# Mutating a nanobody against Trichuris dynein light chain

The surface this nanobody covers on dynein light chain from Trichuris is mostly helical. One stretch presents several acidic side chains and a histidine. Another offers a hydrophobic patch of methionine, phenylalanine and valine, with an aspartate alongside and a loop tryptophan just beyond.

Target: MCAARRFEVVCSPDMPEEMKLDALHSALEAIDSYTTAEDMTEHVKMFFDDVWTPSWCCIVGRRFHCSIPLDDYCFISVKLNDLTFLLFKSVR

Starting nanobody (VHH): DVQLQASGGGSVQAGGSLRLSCVASQNTAIIYIMGWYRQVPGSQRERVALIRIGSTELAGSVEGRFTISRDNAKNSIYLQMNNLKPEDSAVYYCRAYDGGSYWGQGTQVTVSS

Predicted starting complex, target first:
């Protein structure tokens, strides 16, 4: 029986729709394939470096807040139930 | 675990065509993104094409000459390579993202003048 999943995507301006969909799909695959945060973040980061040019950073956690300087970084935040993946990359 | 079987390489003269195939086994679910990469000796692998369920991308150097397509029923992707040039000579690898990053064993493409 498949469990329903809630998701939210928040990102910096001007992110392509395909990039947002890729973040969602990659995070879903990470949760389905791995059990440790280290493996989940590595999966998502390596996927984005390969598909969307390096160098991405990825943080995963359940309760964190961040403040990101949008002049210097772009980001995508994907929340799946109570787990949040934050992807970010320097734009300079 | 996904296993990828690439085929279709060979030798052709410049201006010729080849069609590469890559079949994903041990997985009946549709794989979200697959692709083709190539490598010449002494260089890193470079991306040639990606295909998602709803879109494709081609490297600028092959745009207009190569086409990537997929057959979701067979979990297969194809690279149609037209108007081949000597600089297209490389080992071509297919790649899949499905719970991890998976590579096929390469297939050699050799384009002679």
């Amino acid at each position: 029986m498949c469990a329903a999943r809630r998701f939210e995507v928040v990102c910096s301006p001007d992110m392509p729709e395909e990039m947002k969909l890729d973040a969602l799909h990659s995070a879903l695959e990470a949760i389905d394939s791995y059990t440790t945060a280290e493996d989940m973040t590595e999966h998502v980061k390596m996927f984005f470096d390969d598909v969307w040019t390096p160098s991405w950073c990825c943080i995963v956690g359940r309760r964190f807040h961040c403040s990101i300087p949008l002049d210097d970084y772009c980001f995508i935040s994907v929340k799946l139930n109570d787990l949040t993946f934050l992807l970010f990359k320097s734009v300079r | 675990d996904v296993q990828l079987q690439a085929s279709g390489g060979g030798s052709v003269q410049a201006g010729g065509s080849l069609r590469l195939s890559c079949v994903a086994s041990q997985n009946t679910a549709i794989i979200y993104i697959m692709g083709w990469y190539r490598q010449v000796p002494g260089s890193q692998r470079e991306r040639v094409a990606l295909i998602r369920i709803g879109s494709t991308e081609l490297a600028g150097s092959v745009e207009g000459r190569f086409t990537i397509s997929r057959d979701n029923a067979k979990n297969s992707i194809y690279l149609q390579m037209n108007n081949l040039k000597p600089e297209d000579s490389a080992v071509y690898y297919c790649r899949a993202y499905d719970g991890g990053s998976y590579w096929g064993q390469g297939t050699q493409v050799t384009v002679s003048s």

Residues are numbered sequentially along each chain, not by an antibody scheme. Each round mutates the parent, the best design so far, and is compared with it. All structures and changes in binding described here come from computation, not experiment.

## Round 1: Tyr97Trp/Ser101Arg

Both mutations are in the binder's CDR3. Tyr97 lies against target Phe47 and Asp50 and hydrogen bonds to the latter, while Ser101 has no steady contact. The pair is expected to help greatly, and the variant becomes the parent.

Trp97 keeps the tyrosine's contacts and also reaches target Val51. Arg101 rests on target Met46 and forms a salt bridge with Asp50. A broader ring on the hydrophobic patch and a positive charge beside the aspartate both make chemical sense, though their shares cannot be separated.

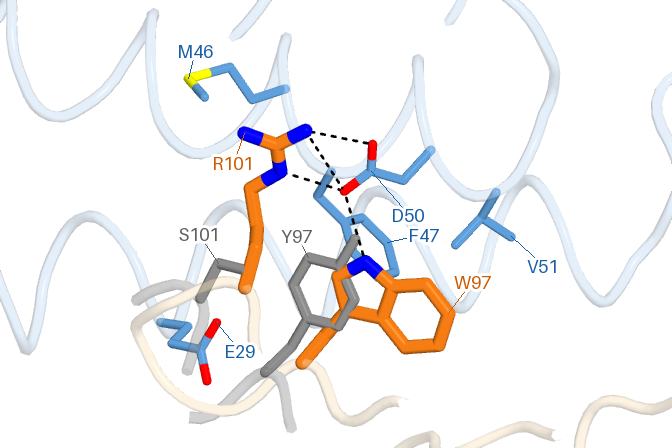
Tyr97Trp/Ser101Arg near target Met46, Phe47, Asp50 and Val51, with old side chains in gray, new ones in orange and target residues in blue. Dashes in these pictures mark polar contacts in a single prediction; some don't hold up in repeat predictions, and the text doesn't count them.

## Round 2: Tyr32Asp

Binder Tyr32, in CDR1, packs against target Asp22 and His25 and hydrogen bonds to Asp22. Aspartate here is expected to hurt badly, so the parent stays.

The variant cannot be placed on the target with confidence. Removing the ring and setting a negative charge beside Asp22 probably both count against it.

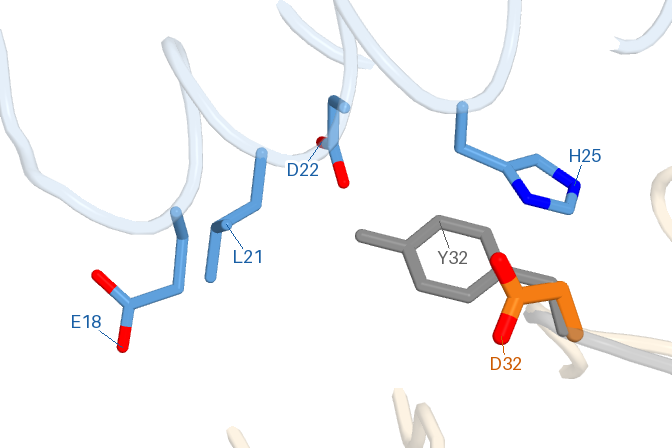
Tyr32Asp laid onto the parent's pose, near target Glu18, Leu21, Asp22 and His25.

## Round 3: Tyr32Trp/Gly99Glu

Binder Tyr32, the partner of target Asp22 and His25, changes along with CDR3 Gly99, whose backbone hydrogen bonds to target Tyr34. The combination is expected to hurt and is dropped.

Trp32 still hydrogen bonds to Asp22 and now packs on target Leu21 and His25, while Glu99 finds no lasting partner. Binder Tyr37, Arg52 and Ser55 gain polar contacts, but Arg95 loses its packing on target Asp50 and Arg101 its salt bridge there. An extra carboxylate may be unwelcome on this acidic surface, although the tryptophan could also be responsible.

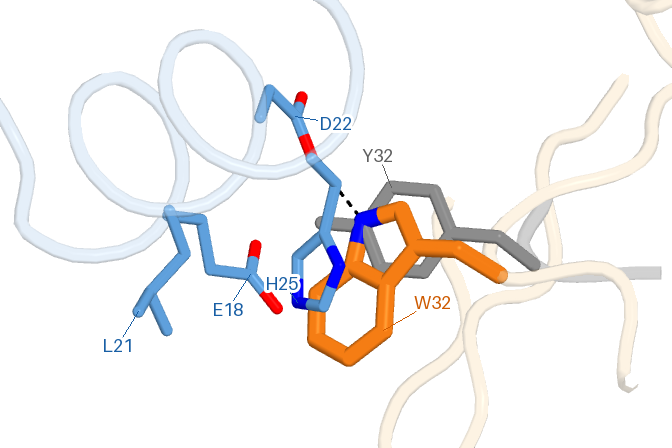
Tyr32Trp beside target Glu18, Leu21, Asp22 and His25.

## Round 4: Leu50Val/Ser55Gln

In the parent's CDR2, Leu50 only grazes target Val51, and Ser55 is in faint contact with target Glu18. Changing both is expected to hurt severely, and neither mutation is kept.

No reliable complex emerges, which such light contacts do not explain. A shorter, β-branched residue at 50 might disturb the support for CDR2, but the glutamine cannot be ruled out.

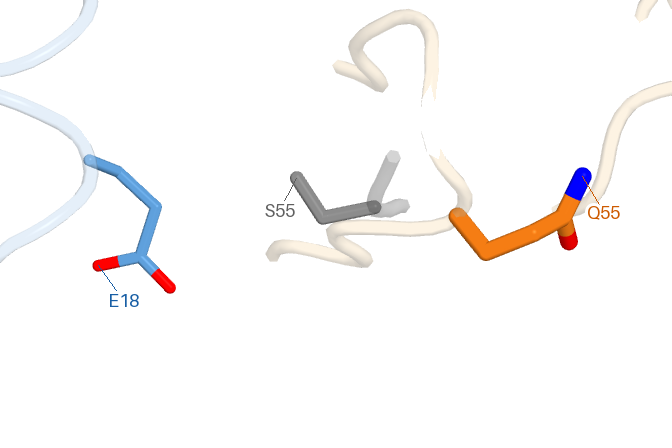
Ser55Gln beside target Glu18.

## Round 5: Asp98Leu

Binder Asp98, in CDR3, holds its negative charge close to target Glu29. Leucine is expected to leave binding about the same, and the parent is retained.

Leu98 merely brushes Glu29. Removing the like charge is evidently not enough, perhaps because a hydrocarbon side chain offers a carboxylate nothing in return.

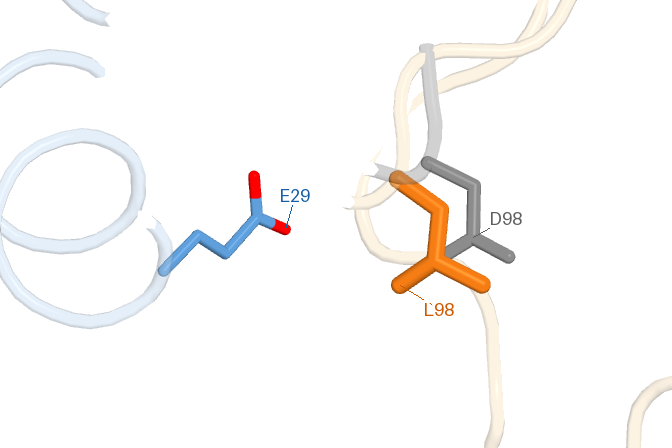
Asp98Leu beside target Glu29.

## Round 6: Ile33Met/Gly99Ala

Binder Ile33, in CDR1, sits on target Phe47 and Val51, and the Gly99 backbone bonds to target Tyr34. These mutations are expected to hurt and are set aside.

Met33 covers the same hydrophobic residues, whereas Ala99 lacks the backbone bond and only skims target Ser33 and Tyr34. Binder Tyr32, Arg52 and Ser55 pick up contacts, while Arg95 stops packing on target Asp50. The cost could lie in methionine's greater flexibility or in the altered CDR3 contacts.

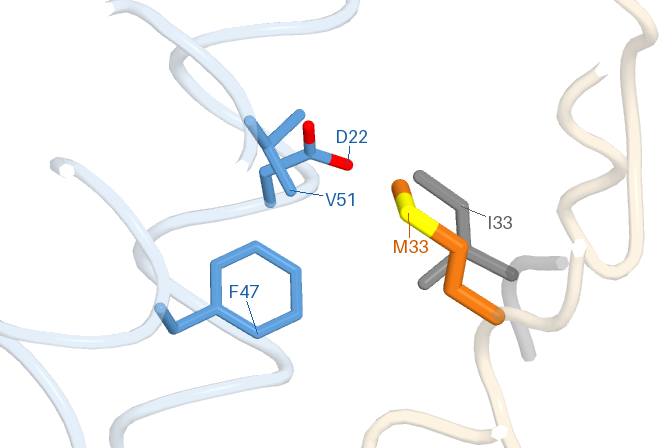
Ile33Met with target Asp22, Phe47 and Val51.

## Round 7: Asp98His

Binder Asp98, still next to the like charge of target Glu29, becomes histidine. This is expected to help, and the variant takes over as parent.

His98 hardly touches Glu29, so the contacts do not account for the gain. Since leucine also removed the charge without benefit, the polar imidazole may simply be a better neighbor for a carboxylate.

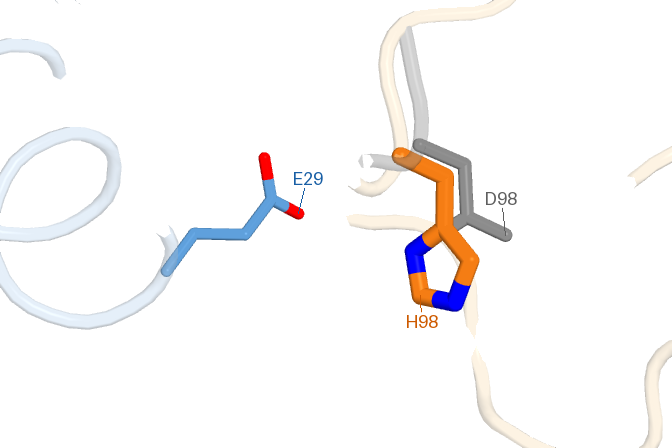
Asp98His beside target Glu29.

## Round 8: Arg52Lys

Binder Arg52, in CDR2, lies along target Glu18 and Asp22 and makes a salt bridge with Asp22. Lysine is expected to hurt a great deal and is rejected.

The modelled complex has no trustworthy arrangement. With the charge preserved, the likely loss is arginine's reach and its flat guanidinium group, which can engage a carboxylate more extensively than lysine's amine.

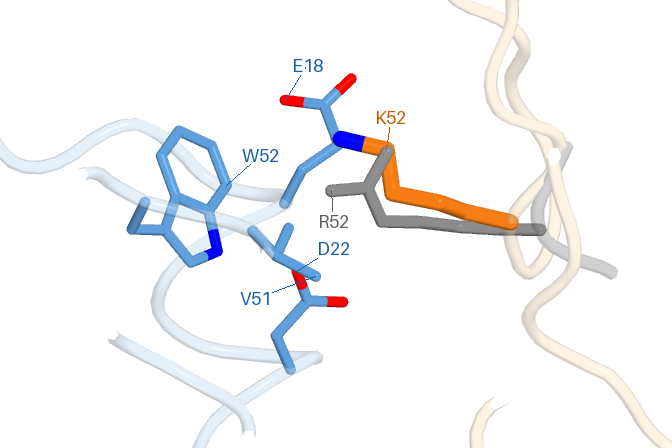
Arg52Lys laid onto the parent's pose, near target Glu18, Asp22, Val51 and Trp52.

## Round 9: Ser55Tyr

Binder Ser55 makes only glancing contact with target Glu18. A tyrosine in its place is expected to hurt, so serine remains.

Tyr55 does pack against Glu18, but covering a carboxylate with a ring may cost more in lost hydration than it returns. A preference for a small residue here would also fit round 4.

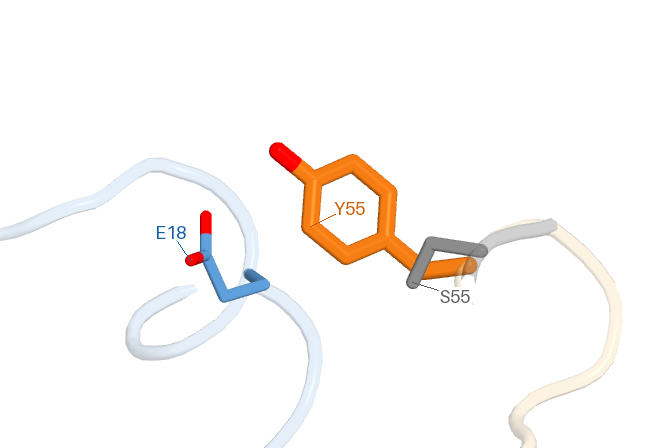
Ser55Tyr beside target Glu18.

## Round 10: His98Arg

Binder His98 sits just within reach of target Glu29. Arginine is expected to hurt heavily, and histidine stays.

Arg98 packs against Glu29 without forming a salt bridge. Binder Leu50, Arg52 and Ser55 gain contacts, but Ile33 leaves target Val51, the Gly99 backbone loses a bond to target Glu29, and Arg101 loses its salt bridge to target Asp50. The long side chain seems to unsettle its neighbors, outweighing any attraction between the charges.

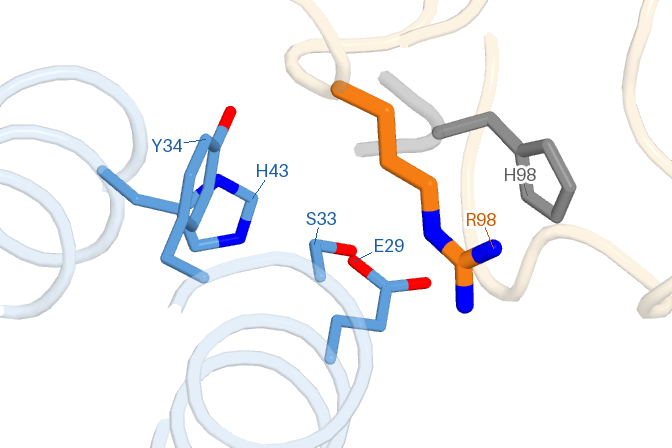
His98Arg near target Glu29, Ser33, Tyr34 and His43.

## Round 11: Trp97Gly/Arg101Leu

Binder Trp97 spans target Phe47, Asp50 and Val51 and hydrogen bonds to Asp50, while Arg101 contacts target Met46 and pairs with Asp50. Replacing both is expected to hurt sharply, and the parent stands.

The nanobody shifts on the target, with Gly97 just grazing target Glu29 and Leu101 holding no contact. Binder Tyr37 and Arg47 make new bonds to target Asp50 and Leu50 meets target Val51, but Ile33, Arg47 and Arg52 each give up an earlier contact. Together, the ring and the charge appear to hold the pose in place.

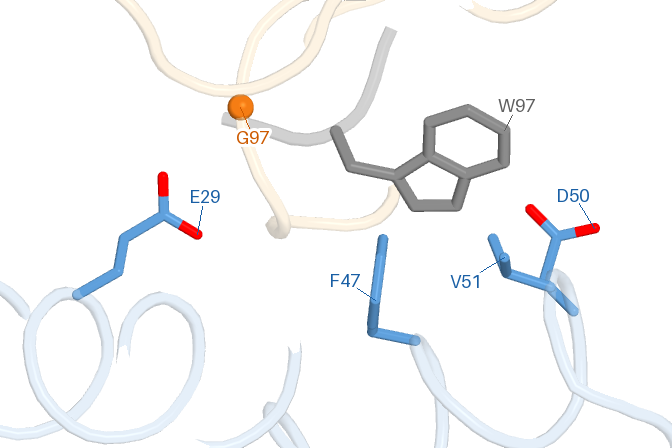
Trp97Gly with target Glu29, Phe47, Asp50 and Val51.

## Round 12: Leu50Lys

Binder Leu50 lightly touches target Val51. With lysine, the change is expected to hurt considerably and is discarded.

No convincing pose is found. A charge beside the hydrophobic patch may be hard to bury, or leucine may support the binder's own structure, which would also fit round 4.

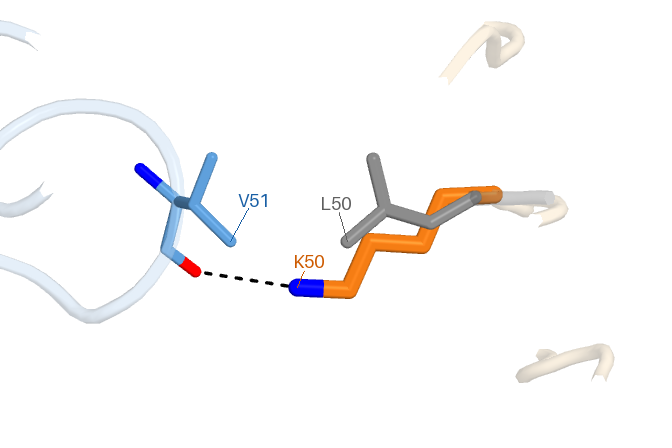
Leu50Lys beside target Val51.

## Round 13: Gly99His

In the current parent, the backbone of binder Gly99 hydrogen bonds to target Glu29, Tyr34 and His43. Histidine is expected to help, and this variant becomes the parent.

His99 retains only the Glu29 backbone bond, but it also packs on Glu29 and hydrogen bonds to target Ser33. A side chain that both fills space and makes a polar contact probably repays the bonds given up.

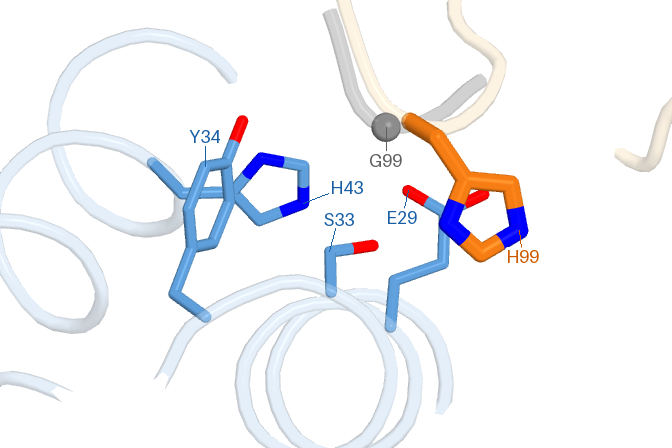
Gly99His among target Glu29, Ser33, Tyr34 and His43.

## Round 14: Arg101Gln

Binder Arg101 rests on target Met46 and forms a salt bridge with Asp50. Glutamine is expected to hurt, so arginine is kept.

Gln101 touches Asp50 but has neither the salt bridge nor the Met46 contact. This single mutation suggests that arginine's length and charge matter in their own right.

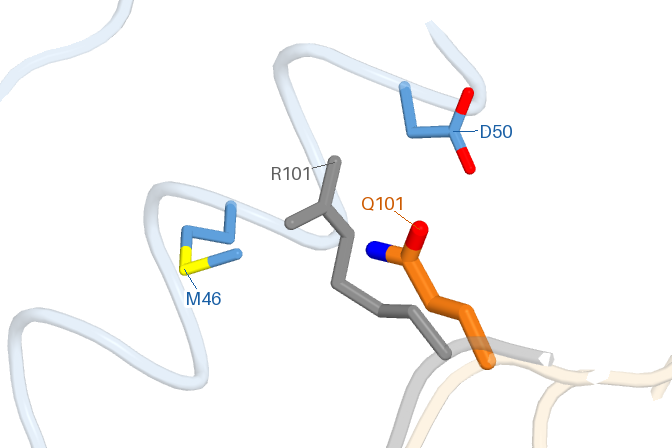
Arg101Gln near target Met46 and Asp50.

## Round 15: His99Met

Binder His99 packs on target Glu29, bonds to it through the backbone, and hydrogen bonds to target Ser33. The switch to methionine is expected to hurt and is not carried forward.

Met99 packs on both residues and makes backbone bonds to target Glu29 and Tyr34, but the Ser33 hydrogen bond is gone. Binder Arg47 also loses its bond to the target Asp50 backbone. Bulk alone seems a poor substitute for histidine's polar ring.

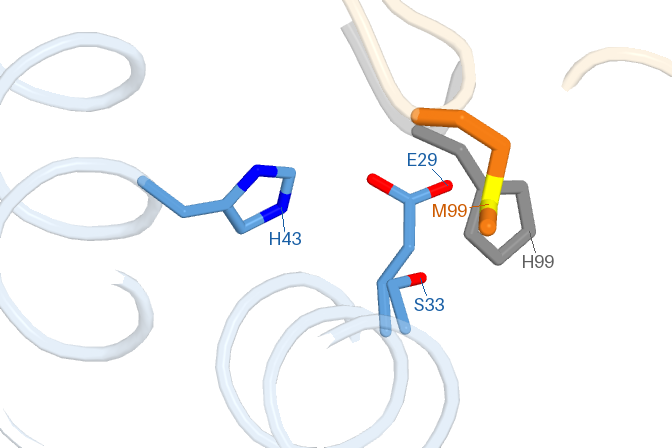
His99Met near target Glu29, Ser33 and His43.

## Round 16: Tyr32Ala

Binder Tyr32 still covers target Asp22 and His25 and hydrogen bonds to Asp22. Trimming it to alanine is expected to hurt greatly, leaving the parent unchanged.

Ala32 reaches only His25, and neighboring Ile33 loses target Val51. As alanine adds no charge, the tyrosine's own packing and hydrogen bond appear to be needed, consistent with round 2.

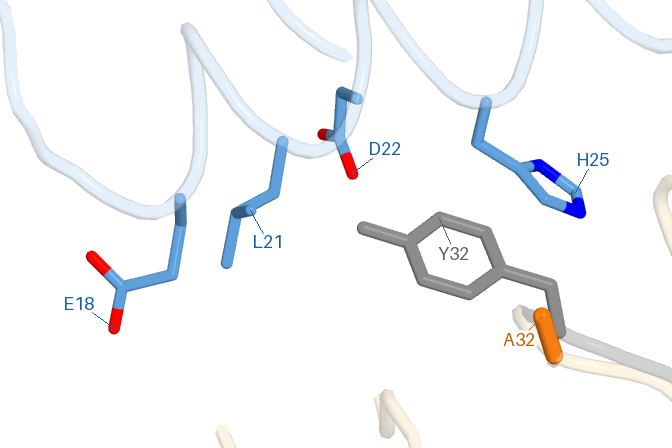
Tyr32Ala beside target Glu18, Leu21, Asp22 and His25.

## Round 17: Gly100Leu

Binder Gly100, in CDR3, scarcely meets target His43. Leucine here is expected to hurt badly, and glycine is retained.

Leu100 packs on target His43 and Met46, and binder Leu50, Arg52 and Ser55 gain contacts. However, His99 loses its hold on target Glu29, and Ile33 comes off target Val51. The loop probably needs glycine's small size or backbone freedom to seat His99.

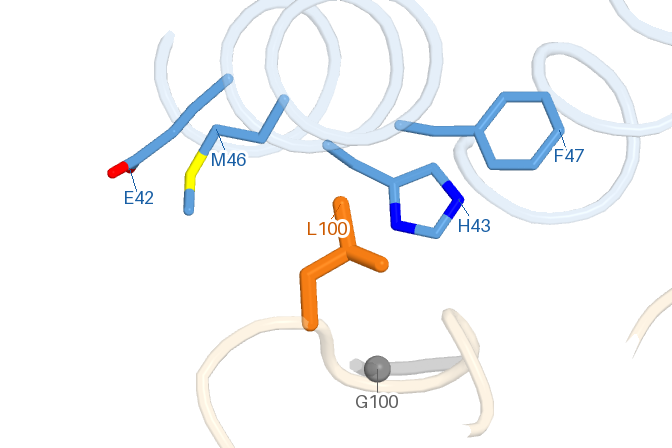
Gly100Leu near target Glu42, His43, Met46 and Phe47.

## Round 18: Glu57Tyr/Trp97Phe

Binder Glu57, in CDR2, brushes target Trp52, while Trp97 covers target Phe47, Asp50 and Val51 and hydrogen bonds to Asp50. The pair is expected to hurt severely and is not adopted.

Tyr57 makes no steady contact, and Phe97 keeps the packing but cannot donate the hydrogen bond. Binder Tyr32, Tyr37 and Leu50 gain contacts, while Arg47 loses its bond to the target Asp50 backbone and Arg52 its packing on target Glu18. The missing donor is a plausible cause, though the mutation at 57 may contribute.

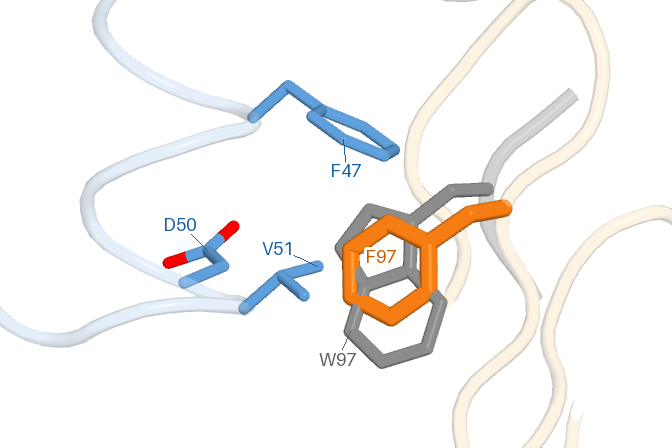
Trp97Phe with target Phe47, Asp50 and Val51.

## The resulting design

The best design is the round 13 variant, carrying Tyr97Trp/Asp98His/Gly99His/Ser101Arg, all in CDR3. It is predicted to bind far better than the starting nanobody, with a confidently modelled interface.

Final nanobody: DVQLQASGGGSVQAGGSLRLSCVASQNTAIIYIMGWYRQVPGSQRERVALIRIGSTELAGSVEGRFTISRDNAKNSIYLQMNNLKPEDSAVYYCRAWHHGRYWGQGTQVTVSS

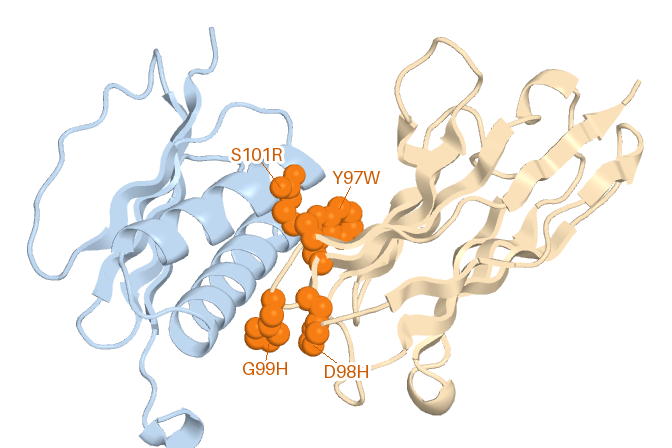
The whole final complex, with the target in pale blue, the binder in pale orange and side chains that differ from the start as orange spheres.

## What the target wants from a binder

Around target Phe47, Asp50 and Val51, the predictions favor hydrophobic cover combined with polar partners for the aspartate. Binder Ile33 and Trp97 supply the cover, with the tryptophan also donating a hydrogen bond. Arg101 pairs with Asp50 and reaches target Met46. Binder Arg95 also pairs with Asp50, and framework Arg47 bonds to the backbone of target Asp50 and Val51, though neither arginine was mutated.

At target Asp22 and His25, the favored binder residues are Tyr32, a ring that can hydrogen bond, and Arg52, for which lysine is no substitute. Near target Glu29 and Ser33, histidine is preferred at both 98 and 99, with glycine at 100.

The predictions argue against an acidic or tiny residue at binder position 32, lysine in place of Leu50, arginine at 98, and bulk at 55 or 100. Added contact is a poor guide by itself: Tyr55, Arg98 and Leu100 each touch the target more than the residues they replace, yet each is expected to weaken binding.